Q: The target is oligoribonuclease, an enzyme that degrades very short RNAs. Its sequence is: MQTPANGLVQPLVWVDLEMTGLDPETDAIVEIAVIVTDGALDRMIEGPDLVVSAEEGALAAMVPVVAEMHAKSGLTDAVRRSPLTVADAERQILDFVRQHVPEARTAPLAGNTIHADRMFLRRHMPALEAWVHYRNVDVSTVKELARRWYPEAKVAAPTKGGGHRALADIRESIAELRYYREAIFR

The starting design is an 89-residue minibinder: GLTYTAKEFESDDPNSEGATIYVKDDNGKSTAILIIEVKLNDNGEYTIKHYIPENGYTEEEKEELFKENPEIKEAVEKSVDYLLFKLFK

Where does it sit?

A: The binder's first strand and second helix meet a target helix carrying P64, V65 and M69, while its tail reaches the target's acidic D16 and D117. All structures and binding outcomes here come from computation, not experiment.

Q: What does S79V do in the binder's second helix?

A: It is predicted to weaken binding sharply. S79 rests against target V65, and with valine no reliable pose emerges. A branched side chain may not fit there.

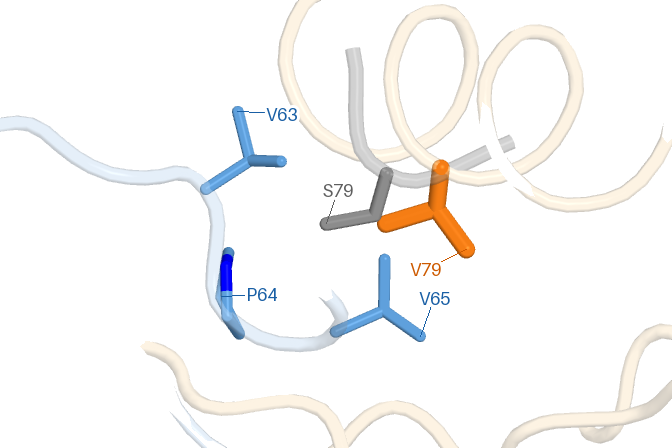
S79V beside target V63, P64 and V65, with the old side chain gray, the new one orange and target residues blue. Throughout, dashed lines are the polar contacts of just the one model drawn; the description keeps to bonds found in a majority of the models.

Q: And K39E, in the third strand?

A: Computed binding is about level. Neither side chain keeps a contact with the target, which may be why reversing the charge matters little.

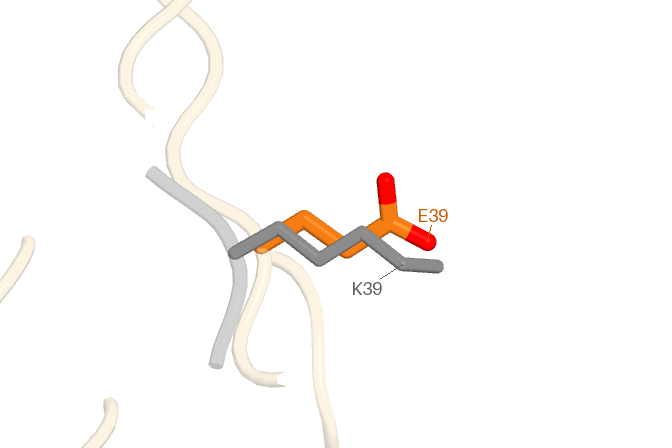
K39E, with no target residue near enough to draw.

Q: What about E8W, in the first strand?

A: It roughly ties with the incumbent, the best design so far, which is still the start. E8 touches target M69. Tryptophan also lies against target V65 and E68 and hydrogen-bonds to the V65 backbone, yet these additions bring no predicted gain.

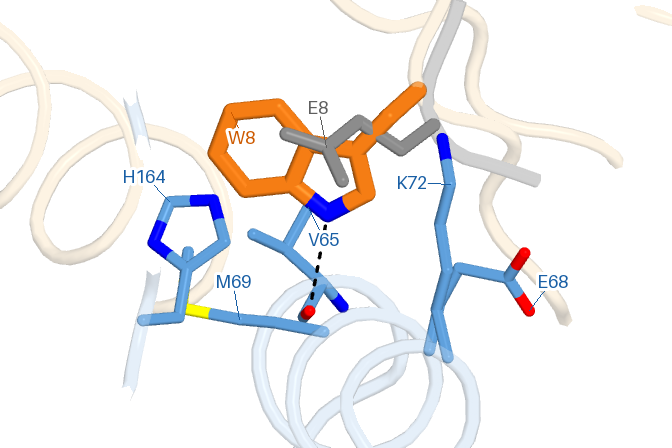
E8W with target V65, E68, M69 and K72.

Q: How does S79Y fare?

A: It underperforms badly in silico. Serine's contact with target V65 gives way to an uncertain pose, suggesting too little room for a ring.

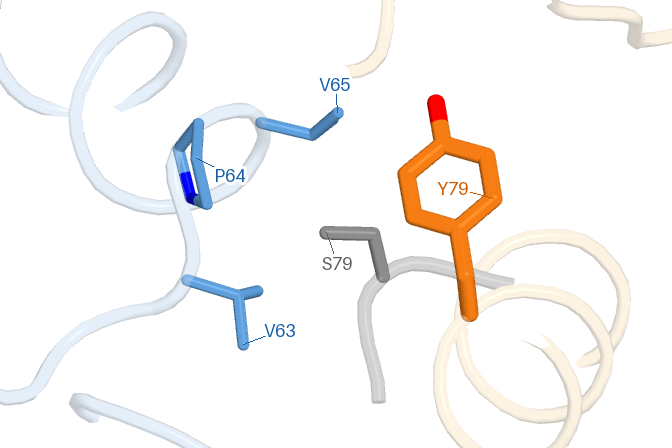
S79Y with target V63, P64 and V65.

Q: And F88N, late in the second helix?

A: The calculation is indifferent. F88 only grazes the target, including T113, E144 and R147, while N88 makes a backbone hydrogen bond to target K143. The ring appears dispensable.

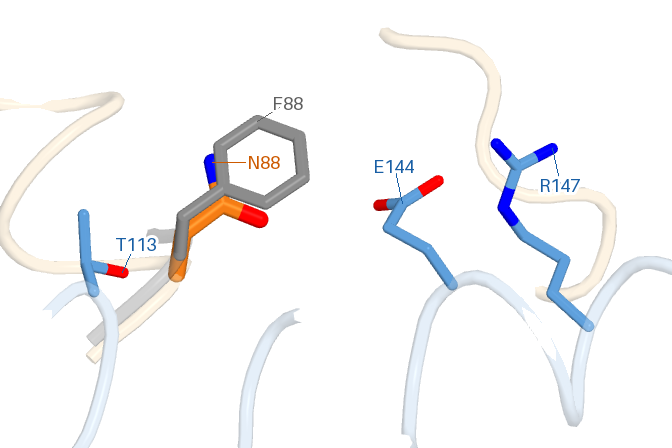
F88N with target T113, E144 and R147.

Q: What happens with S79W?

A: Computed binding goes down steeply, and the binder cannot be placed with confidence. Tryptophan probably crowds the spot where serine meets target V65.

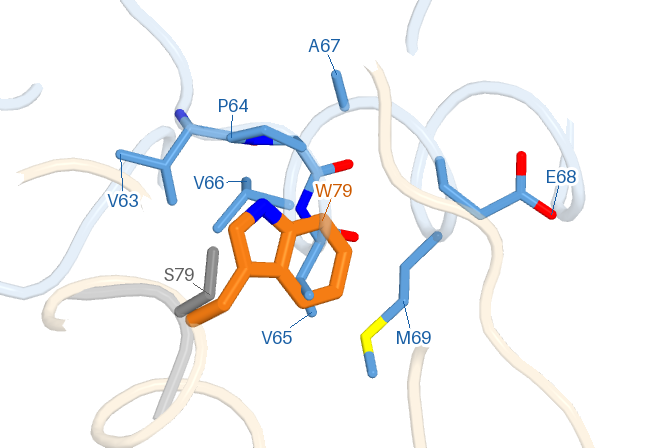
S79W laid onto the incumbent's pose, with target V63 through M69.

Q: And Y82K, a helical turn further along?

A: It is strongly disfavored by the calculation. Y82 nestles against target L22, V66 and M69, whereas the lysine design finds no dependable pose. A flexible, charged side chain is presumably a poor substitute for a ring on this hydrophobic patch.

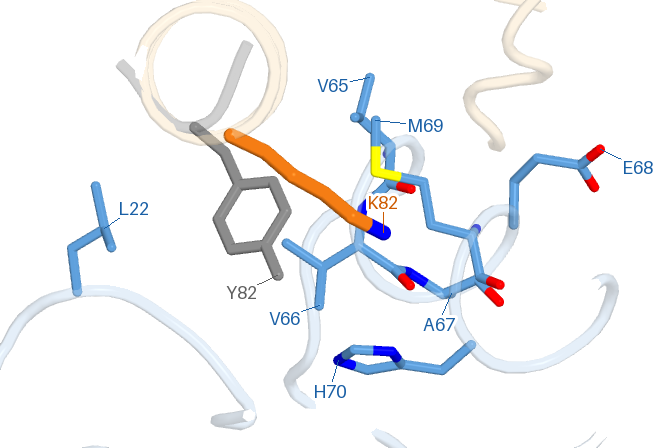
Y82K laid onto the incumbent's pose, with target residues including L22, V66 and M69.

Q: What does A6L do in the first strand?

A: It is predicted to weaken binding. Alanine touches target P64 and V65, but leucine keeps only P64. Binder Y4 also loses target P64 and binder F85 loses target T113, though binder N43 gains a backbone hydrogen bond to target R147. The extra bulk may shift the binder.

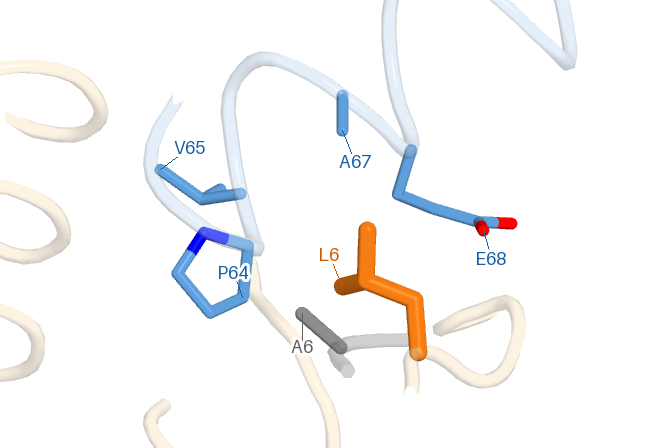
A6L with target P64, V65, A67 and E68.

Q: And K89E, at the binder's tail?

A: Computed binding hardly moves. Lysine's salt bridges to target D16 and D117 vanish, and glutamate sits near the like charges of target D16, E18 and D169, keeping a backbone hydrogen bond to target K160. The contacts don't explain the lack of a penalty.

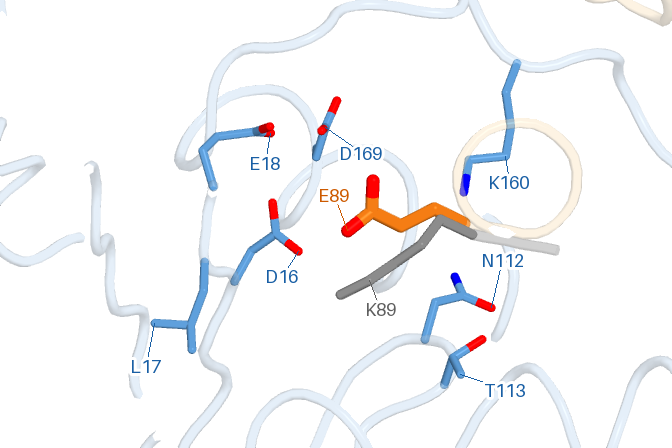
K89E with target D16, E18, K160 and D169.

Q: How about E8H?

A: It performs much like the incumbent in silico. Histidine keeps the contact with target M69 and adds a backbone hydrogen bond to target E68. Binder F85 and K86 lose target T113 and M69 respectively, perhaps offsetting that. No change has been kept so far.

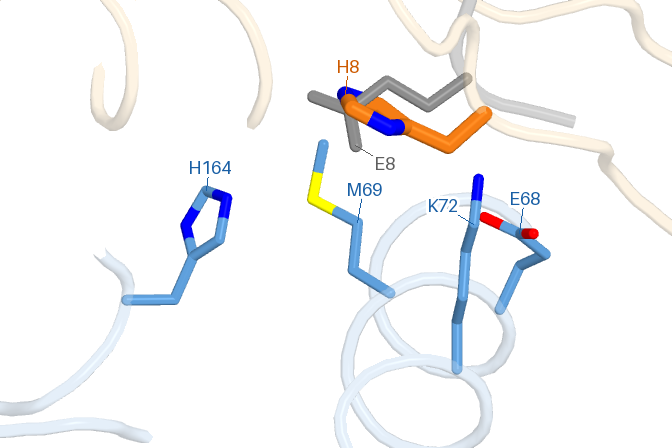
E8H with target E68, M69, K72 and H164.

Q: What about S79F?

A: It is predicted to weaken binding greatly, leaving no trustworthy pose. Like valine, tyrosine and tryptophan, phenylalanine is bulkier than serine and cannot put a hydroxyl in the same place. Either difference could matter beside target V65.

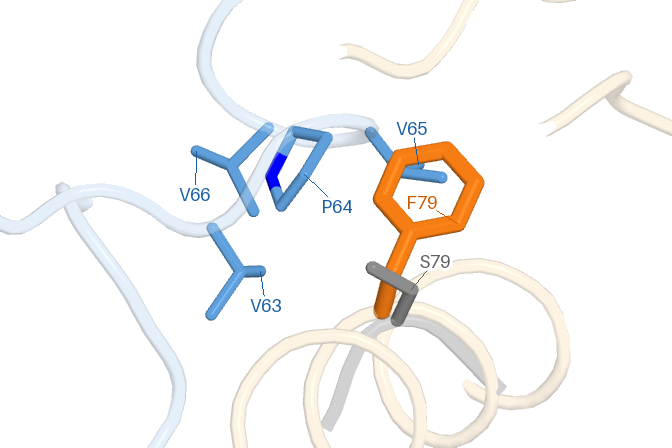
S79F laid onto the incumbent's pose, with target V63 through V66.

Q: And L34D, in the third strand?

A: This design outperforms the start in silico and becomes the incumbent. Neither leucine nor aspartate holds a contact with the target, and binder F85 loses target T113. The contacts don't account for the gain, which may be indirect.

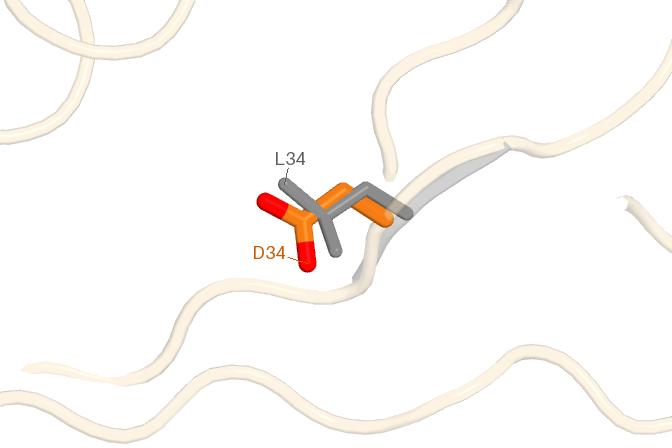
L34D, with no target residue near enough to draw.

Q: With L34D carried forward, what does the loop change E10K do?

A: Computed binding stays about the same, so the change is dropped. E10 forms a salt bridge with target K72 in the start but only brushes it in the incumbent, and lysine makes no lasting contact. There seems little to lose.

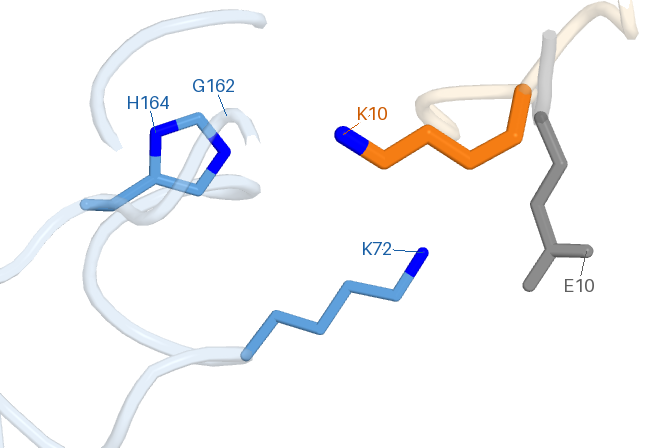
E10K with target K72, G162 and H164.

Q: And K86Y, in the second helix?

A: It is disfavored by the calculation, and the incumbent stands. Tyrosine retains lysine's contact with target M69, lies against target H164, and hydrogen-bonds to both H164 and the backbone of target G162. Why these richer contacts do worse is unclear.

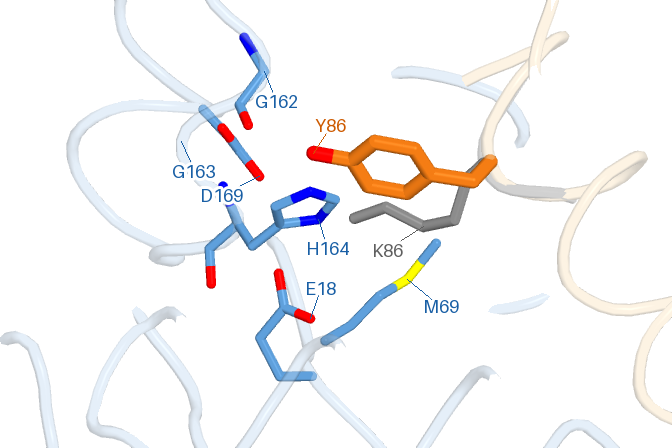
K86Y with target M69, G162 and H164.

Q: What about Y4P, in the first strand?

A: Computed binding goes up, and Y4P joins L34D in the incumbent. Proline touches target P64, as tyrosine does. Binder A75 now reaches P64 too, and binder S79 gains a hydrogen bond to the target's V65 backbone. The compact ring may let the second helix settle closer.

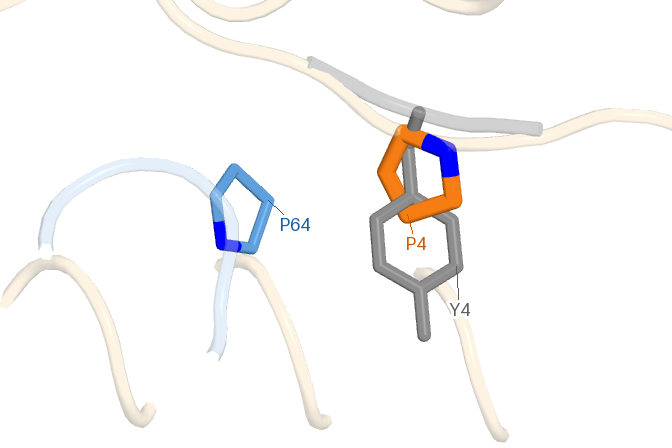
Y4P with target P64.

Q: Which design is best overall?

A: The one carrying L34D and Y4P, which far outperforms the start in silico and has a confidently predicted interface: GLTPTAKEFESDDPNSEGATIYVKDDNGKSTAIDIIEVKLNDNGEYTIKHYIPENGYTEEEKEELFKENPEIKEAVEKSVDYLLFKLFK

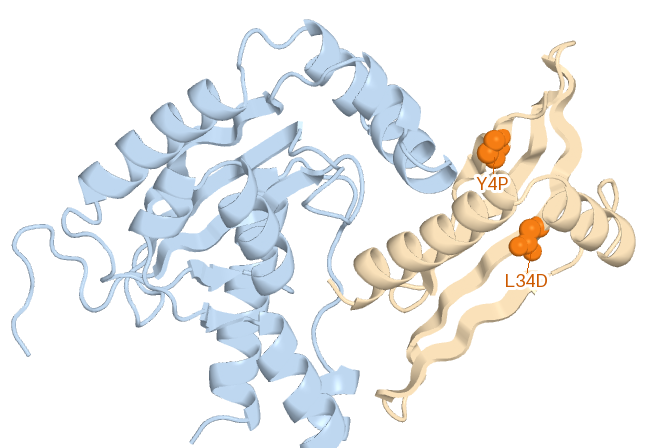
The final complex, with the target pale blue, the binder pale orange and the side chains changed by L34D and Y4P as orange spheres.

Q: So what does this target want from a binder?

A: The predictions favor compact side chains against target P64 and V65: proline at binder position 4, alanine at 6 and especially serine at 79, flanked by binder A75 and L83. They favor keeping the aromatic Y82 on the hydrophobic patch of target L22, V66 and M69, with binder F85 nearby on target M19 and L22. They also prefer lysine to tyrosine at binder position 86 and, away from the interface, aspartate to leucine at 34.

Binder positions 8, 10, 39, 88 and 89 tolerate the changes tried, so added contacts or salt bridges alone are a poor guide. What the predictions most disfavor is bulk at 79 and lysine in place of the ring at 82, with a smaller penalty for enlarging position 6.